Edits to a nanobody against a bacterial VOC domain-containing protein

The target was a VOC domain-containing protein from bacteria: MKEQKFGTIGWIDLSIPNAEEVKDFYAEVVGWKPEPVSMGDYNDYSMLADGEAKAGVCHKTGINSDIPSQWMIYINVEDLEKSLETVKAKGGKLLTEIKDMGAYGRTCYIQDPGGATCALFEPAS

The starting nanobody, numbered sequentially rather than by an antibody scheme, was: QLQLVESGGGLVQAGGSMRLSCAASRNISDYAVGWHRQAPGKQRELVAKIEGDETDYADSVKGRFTISRDNTKNTVYLQMNSLKVEDTAVYYCAAVYEEIFRAYWGQGTQVTVSS

The two are predicted to dock like this:
């Protein structure tokens, strides 16, 4: 059954040190409505349009401090290890280790040969 | 940062029972919480998950393991019954909030099932 379409963008988020300021910036610039998600002593934000989550704005901190500070697209792949081997063979590089996303799957942040950054995401089966 | 601490692991004879606990530093009722295990030489696998009122289990543990939560204690449990030698692994809990797309992991607790 083909429930997940590989090669599509599955999620978009932003990891930055000043997420409190930046979520307000995007609320003003594009009209997103920040919905706080408590992380204990700070919040990360789900950014809504018309009541639907469109992007995350998250603090670049702790175990997530190695995620690049830019808008990150997550492109779905079928086999993360196979895709990462192709990245290396074709002149790209891995920017992080594989990050295990628990029940949702696994991800890795890469740089393409042109110097642009994205994430590859393998959904859990 | 959200912190998770597993406890309850140890040595148990095959056919026995054991309960693992995953204590969180804050309320995690809105998170998808999973128990994962990694046996020597194998990839880590999802064993059980709870998200809202829904639970799901790997086929290898269905009917023997039960995931539950106590939101007043910020704790998620894994009740493991009818344990087999093949259940020997380090067990980890992990929490993910969907729209934040970040996973927080505990340090793991060893479960050893002897024959």
């Amino acid at each position: 059954m083909k429930e997940q379409k590989f090669g599509t963008i599955g999620w978009i988020d932003l990891s930055i040190p000043n997420a409190e300021e930046v979520k307000d910036f995007y609320a003003e610039v594009v009209g997103w409505k920040p919905e706080p998600v408590s992380m204990g002593d700070y919040n990360d934000y789900s950014m809504l349009a018309d009541g639907e989550a469109k992007a995350g704005v998250c603090h670049k901190t702790g175990i997530n401090s190695d995620i690049p500070s830019q808008w990150m697209i997550y492109i779905n792949v079928e086999d993360l290890e196979k895709s990462l081997e192709t990245v290396k063979a074709k002149g790209g590089k891995l920017l992080t280790e594989i990050k295990d996303m628990g029940a949702y799957g696994r991800t890795c942040y890469i740089q393409d040969p042109g110097g642009a950054t994205c994430a590859l995401f393998e959904p859990a089966s | 940062q959200l912190q998770l601490v597993e406890s309850g692991g140890g040595l148990v004879q095959a056919g026995g029972s054991m309960r693992l606990s995953c204590a969180a530093s804050r309320n995690i009722s809105d998170y998808a919480v999973g128990w994962h295990r990694q046996a020597p030489g194998k990839q880590r696998e999802l064993v059980a998950k709870i998200e809202g009122d829904e639970t799901d289990y790997a086929d290898s543990v269905k009917g023997r393991f039960t995931i539950s939560r106590d939101n007043t204690k910020n704790t998620v449990y894994l009740q493991m019954n009818s344990l087999k030698v093949e259940d020997t692994a380090v067990y980890y809990c992990a929490a993910v909030y969907e729209e934040i797309f970040r996973a927080y992991w505990g340090q793991g607790t060893q479960v050893t099932v002897s024959s």

Every structure and outcome below was predicted by a model, and none was measured in the laboratory.

1. Phe101Arg replaced a CDR3 ring that lay against target Trp11, Tyr74, Met101 and Phe121. By the model, the variant was less likely to bind than the starting design, which remained the template, the best design so far and the basis for the next edit. Its placement on the target was uncertain, probably because this largely aromatic pocket offered poor compensation for burying a charge.

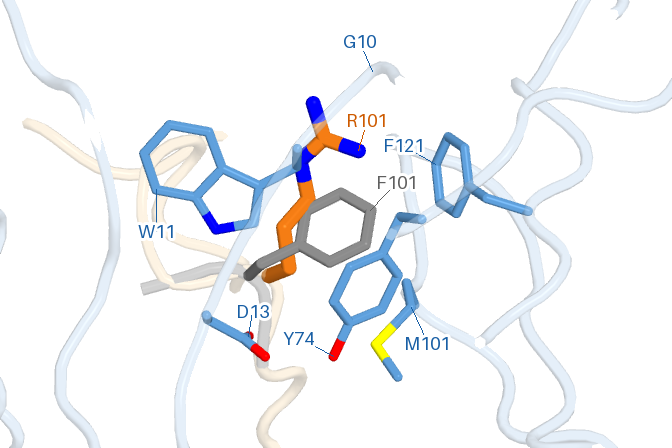
Phe101Arg near target Trp11, Tyr74, Met101 and Phe121, with the old side chain gray, the new one orange and target residues blue. These views use one predicted model apiece and draw its polar contacts as dashes; a bond that most other predictions lack is treated as absent in the text.

2. Tyr31Phe removed the hydroxyl from a CDR1 ring that grazed target Val37 and Ser38. The model judged binding more likely, and this variant became the template. Phe31 only brushed target Val37 and Met39, but binder Leu2 gained a backbone hydrogen bond with target Met39, and binder Arg102 a hydrogen bond to target Ser15. A less polar ring may have suited its hydrophobic neighbours and let nearby residues settle.

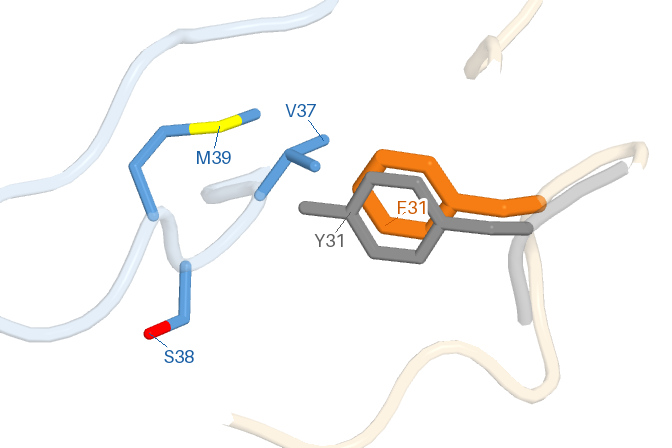
Tyr31Phe beside target Val37, Ser38 and Met39.

3. Ala94Thr enlarged a residue at the base of CDR3 that scarcely reached target Gly102. Binding was predicted to be less likely, so alanine stayed. Threonine made fuller contact with that glycine, and the contacts alone did not explain the setback.

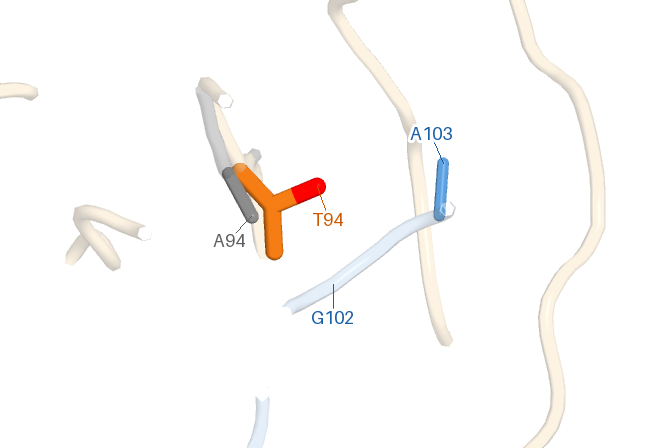
Ala94Thr next to target Gly102 and Ala103.

4. Arg102Trp exchanged a CDR3 arginine that formed a salt bridge with target Asp13, hydrogen-bonded to Ser15 and Tyr74, and touched Asn64. The variant was far less likely to bind, by the model, and was dropped. No reliable arrangement of the complex emerged. A rigid, uncharged indole presumably could not reproduce the polar network of a long, flexible arginine.

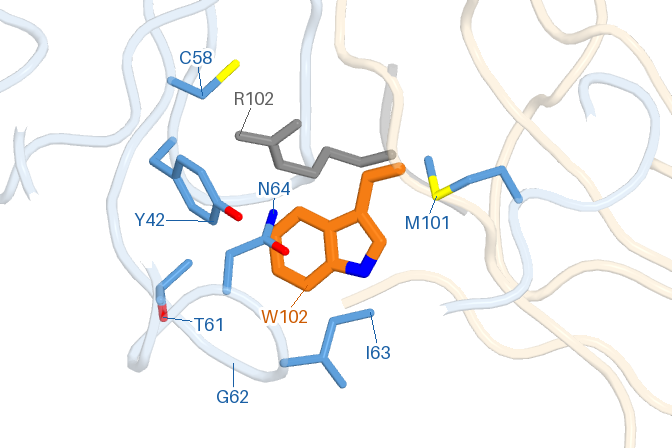
Arg102Trp among target Tyr42, Cys58, Ile63 and Asn64.

5. Ile100Phe and Phe101Leu changed adjacent CDR3 residues. Ile100 had contacted target Val37, Met39, Asp44, Tyr45 and Cys58, while Phe101 had met target Trp11, Tyr74, Met101, Tyr104 and Phe121. The model found the variant about as likely to bind as the template, which was retained. Phe100 added target Ser46, whereas Leu101 lost target Met101 and Tyr104. Binder Glu99 gained a backbone hydrogen bond to target Trp11 but left Ala53. Gains and losses may have cancelled.

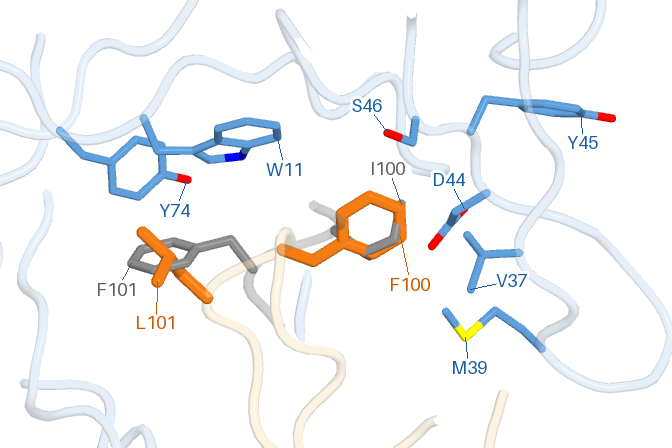
Ile100Phe and Phe101Leu with target Trp11, Val37, Met39, Ser46 and Tyr74.

6. Ala103Tyr put a phenol ring where a CDR3 methyl group had rested against target Met101. Binding became far less likely in the model, and the edit was discarded. The nanobody could not be placed with confidence, perhaps because the position had little room for a ring.

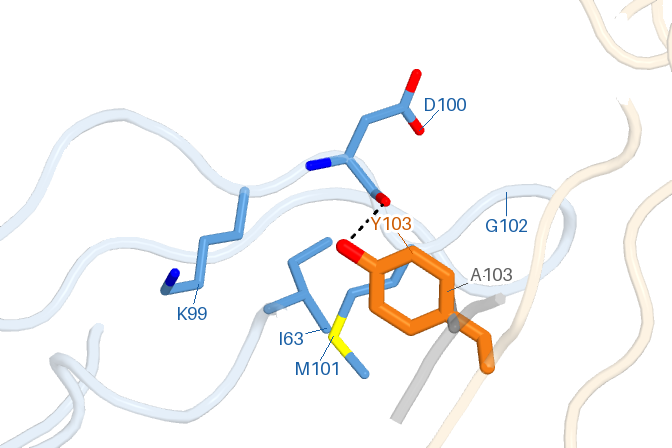
Ala103Tyr near target Ile63, Asp100, Met101 and Gly102.

7. Ala103Asn gave the same position, still facing target Met101, a small polar amide. The model rated this variant far less likely to bind than the template, so alanine was kept. Again there was no dependable structure. Since asparagine is much smaller than tyrosine, even modest extra bulk, or a polar group against methionine, may have been costly.

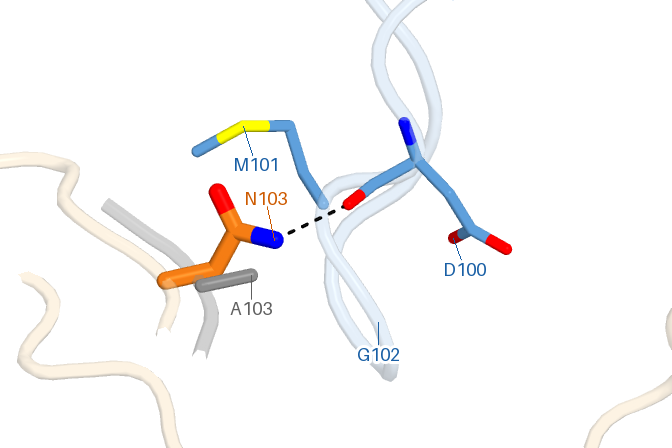
Ala103Asn beside target Asp100, Met101 and Gly102.

8. Ala32Leu in CDR1 came with Phe101Met in CDR3. Ala32 had touched target Tyr104, and Phe101 had occupied the pocket of target Trp11, Tyr74, Met101, Tyr104 and Phe121. Together the edits made binding more likely, by the model, and both entered the template. Leu32 reached target Ala103 as well as Tyr104, the new methionine kept the pocket contacts except Tyr104, and binder Glu99 gained a backbone hydrogen bond to target Trp11. Longer reach at 32 or flexibility at 101 could have helped, but neither edit was tried alone.

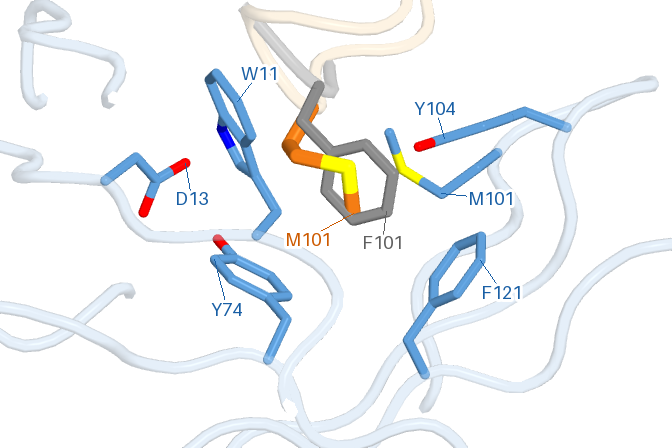
Phe101Met among target Trp11, Tyr74, Met101, Tyr104 and Phe121.

9. Arg102Met and Ala103Leu made neighbouring CDR3 positions more hydrophobic. Arg102 had hydrogen-bonded to target Ser15 and lain against Cys58 and Asn64; binder Ala103 had touched target Met101. The pair was predicted to be far less likely to bind and was set aside. The model found no convincing fit. Lost polar bonding at 102 and crowding at 103 were both plausible causes.

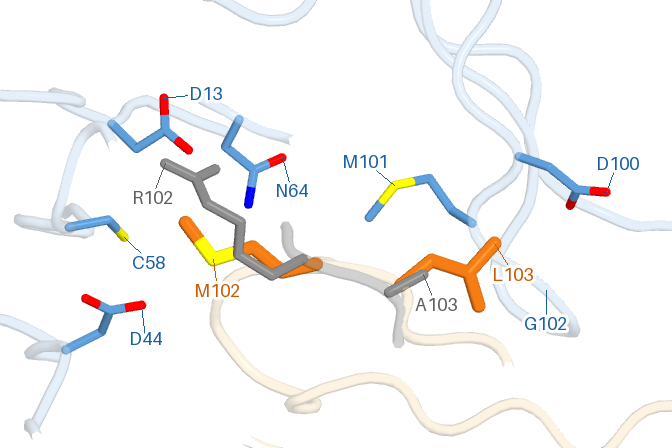
Arg102Met and Ala103Leu, laid onto the earlier design's pose, near target Asp44, Cys58, Asn64 and Met101.

10. Glu99Arg reversed a CDR3 charge, and Ile100Leu moved a side-chain branch. Glu99 had touched target Trp11 and Ala53, made a backbone hydrogen bond to Trp11, bonded to Ser46 and sat near the like-charged Glu35. Ile100 had contacted target Val37, Asp44 and Cys58. The modelled likelihood of binding was about the same, and the template stood. Arg99 kept the Trp11 and Ala53 interactions, while Leu100 touched only Val37 and Cys58. Relief from repulsion may have offset the lost Ser46 bond.

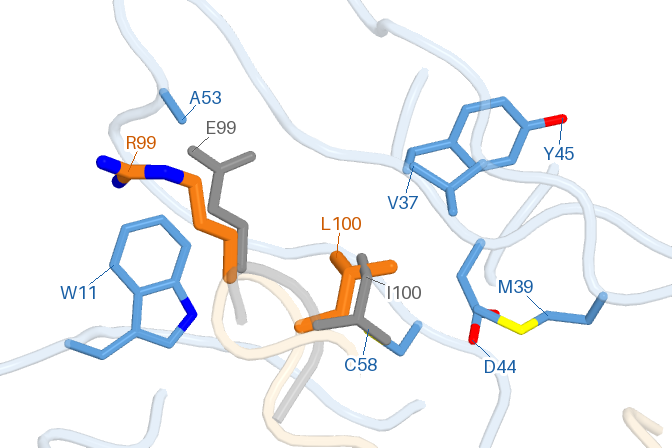
Glu99Arg and Ile100Leu with target Trp11, Val37, Asp44, Ala53 and Cys58.

11. Arg102His shortened the side chain that bonded to target Ser15 and leaned on Cys58 and Asn64. This variant was less likely to bind, according to the model, and arginine stayed. Histidine touched target Ile63 and hydrogen-bonded to Asn64 but lost Ser15 and Cys58. It probably lacked the reach and dependable positive charge to stand in for arginine.

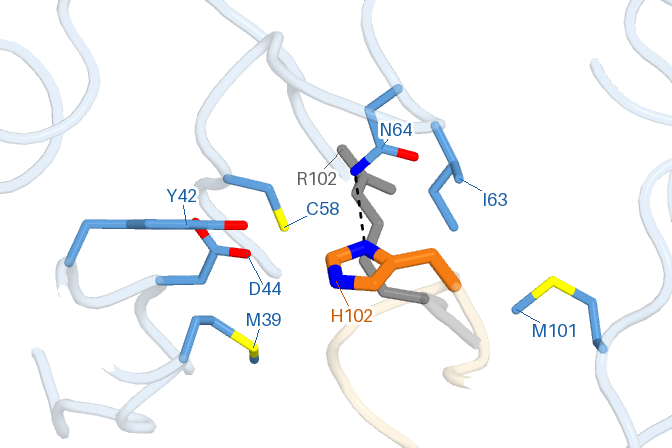
Arg102His near target Asp44, Cys58, Ile63 and Asn64.

12. Val96Asp introduced an acid where CDR3 rested on target Tyr104. The model saw binding as about equally likely, so valine was retained. Aspartate kept that contact, added target Gly102 and hydrogen-bonded to the backbone of target Ala103, while binder Tyr104 reached target Ile63. Losses elsewhere apparently balanced this: binder Gln1 and Leu2 gave up backbone hydrogen bonds to target Asp41 and Met39, and binder Lys49 left target Ala103.

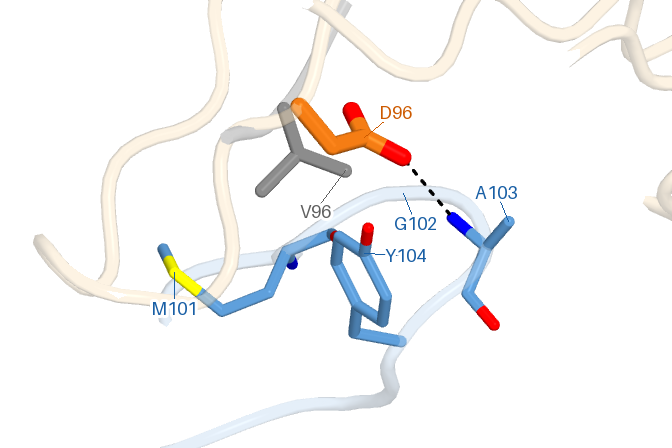
Val96Asp beside target Met101, Gly102, Ala103 and Tyr104.

13. Ile100Ala trimmed the side chain lying against target Val37, Asp44 and Cys58 to a methyl group. By the model, binding was less likely, and the edit was not kept. Alanine only skimmed target Asp13, Asp44 and Cys58. Although binder Val96 gained contact with target Met101, the space at position 100 was probably left underfilled.

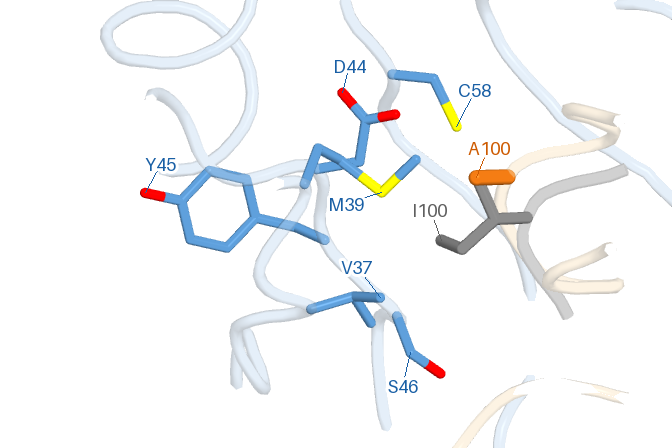
Ile100Ala with target Val37, Met39, Asp44 and Cys58.

14. Glu99Arg, now alone, replaced the glutamate that touched target Trp11 and Ala53, bonded to Ser46 and lay near Glu35. The predicted chance of binding was essentially unchanged, as was the template. Arginine preserved the packing and the backbone hydrogen bond to Trp11, shedding both the Ser46 bond and the repulsion. The surviving interactions needed no particular charge, which may explain the tolerance.

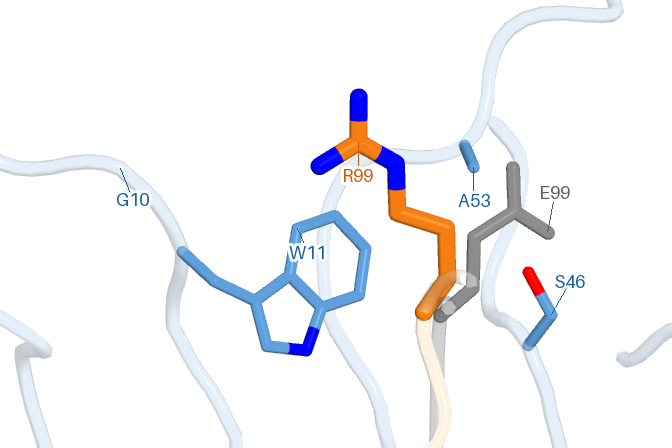
Glu99Arg near target Gly10, Trp11, Ser46 and Ala53.

15. Tyr97Phe and Ala103Met altered CDR3 residues that touched target Val37 and Met101, respectively. The model considered the variant far less likely to bind, and neither edit was carried forward. Its structure was too uncertain for contacts to be read. Crowding at binder position 103 fitted the earlier tyrosine, asparagine and leucine results, though a cost from losing the Tyr97 hydroxyl could not be excluded.

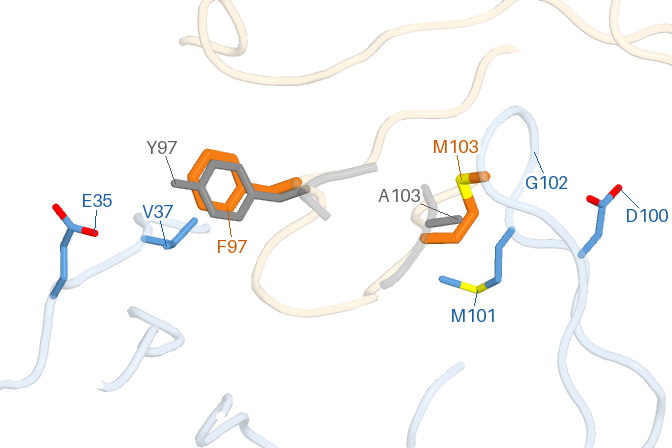
Tyr97Phe and Ala103Met with target Glu35, Val37, Asp100 and Met101.

16. Ile100Leu, on its own, reshaped the side chain contacting target Val37, Asp44 and Cys58 without changing its size. Binding was more likely, by the model, and the variant became the template. Leucine kept those partners and added target Ser46. Binder Val96, Arg102 and Tyr104 gained contacts with target Met101, Met39 and Ile63, respectively, while binder Glu99 lost target Ala53. Moving the branch may have seated the whole loop more snugly. The same edit had brought no gain alongside Glu99Arg in trial 10, suggesting that these neighbours influenced each other.

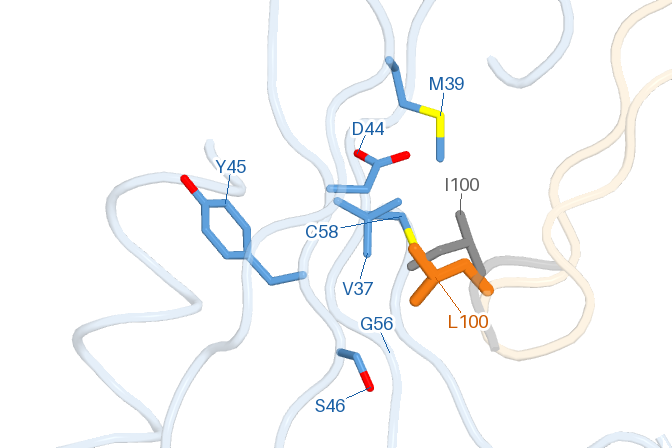
Ile100Leu among target Val37, Asp44, Ser46 and Cys58.

17. Val96Trp was paired with Arg102Asp. Val96 had touched target Met101 and Tyr104. Arg102 had formed a salt bridge with target Asp44, hydrogen-bonded to Ser15 and the His59 backbone, and contacted Met39, Cys58 and Asn64. The variant came out far less likely to bind in the model, and the template was kept. Trp96 spread across target residues 101 to 104 and bonded to the backbone of target Met101. Asp102 bonded to target Asn64 but lost arginine's network and put a negative charge near Asp44. That reversal was the likelier cause, although the edits were not separated.

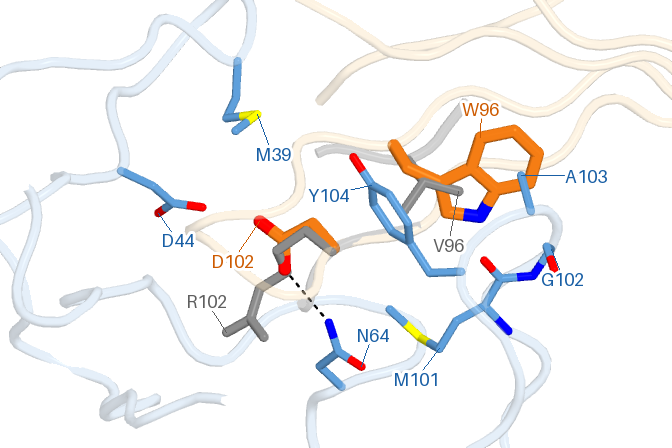
Val96Trp and Arg102Asp with target Asp44, Asn64, Met101 and Tyr104.

18. Glu98Arg and Glu99Tyr replaced adjacent CDR3 acids. Glu98 had rested on target Tyr104, and Glu99 on target Trp11, with a backbone hydrogen bond to it. The model ranked the variant as less likely to bind, so both glutamates stayed. Arg98 still met target Tyr104, and Tyr99 touched target Trp11 and Ala53 without the hydrogen bond. Binder Gln1 left target Tyr42, and binder Arg102 lost target Met39 and its salt bridge with Asp44, suggesting a disturbance that spread along the loop.

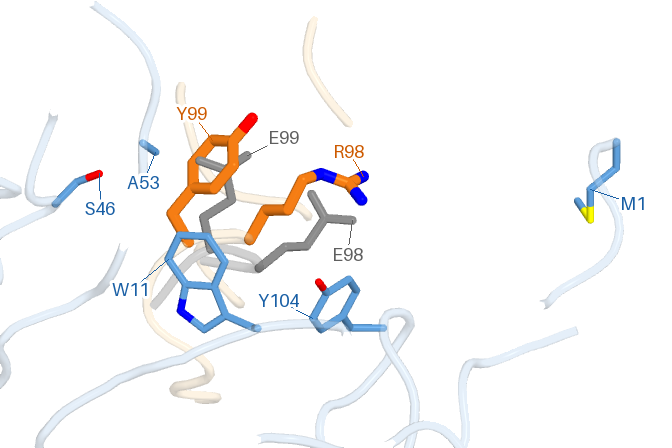
Glu98Arg and Glu99Tyr near target Trp11, Ser46, Ala53 and Tyr104.

The best design overall came from trial 16 and carried Tyr31Phe, Ala32Leu, Ile100Leu and Phe101Met. By the model, it was far more likely to bind than the starting nanobody.

Its sequence was: QLQLVESGGGLVQAGGSMRLSCAASRNISDFLVGWHRQAPGKQRELVAKIEGDETDYADSVKGRFTISRDNTKNTVYLQMNSLKVEDTAVYYCAAVYEELMRAYWGQGTQVTVSS

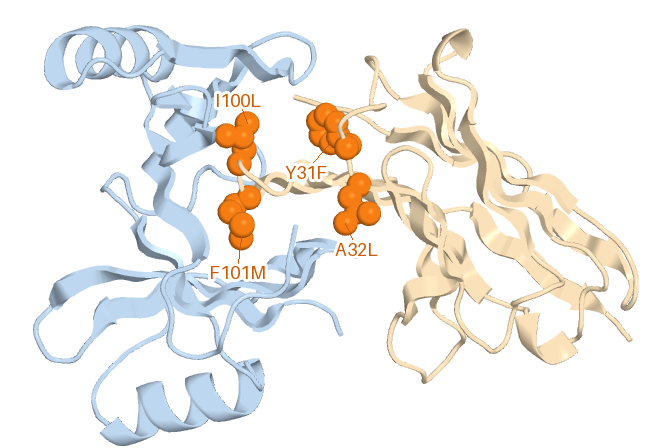
The whole final complex, with the target pale blue, the binder pale orange and side chains that differ from the start as orange spheres.

The predictions favored an interface centred on binder positions 100 to 103. Position 100 suited a sizeable hydrophobic side chain, with leucine doing best against target Val37, Ser46 and Cys58. Position 101 suited a nonpolar residue such as methionine or phenylalanine beside target Tyr74 and Phe121. At 102 the model preferred arginine, reaching target Ser15, Asp44 and His59, and at 103 it preferred alanine against target Met101.

Around that core, the favored design had hydrophobic CDR1 residues, with Phe31 on target Met39 and Leu32 on target Ala103 and Tyr104. Binder positions 96 and 99 each tolerated a change of charge. The predictions argued against enlarging binder Ala103, replacing Arg102, putting arginine at 101 or threonine at 94, shrinking position 100 to alanine, or combining Arg98 with Tyr99.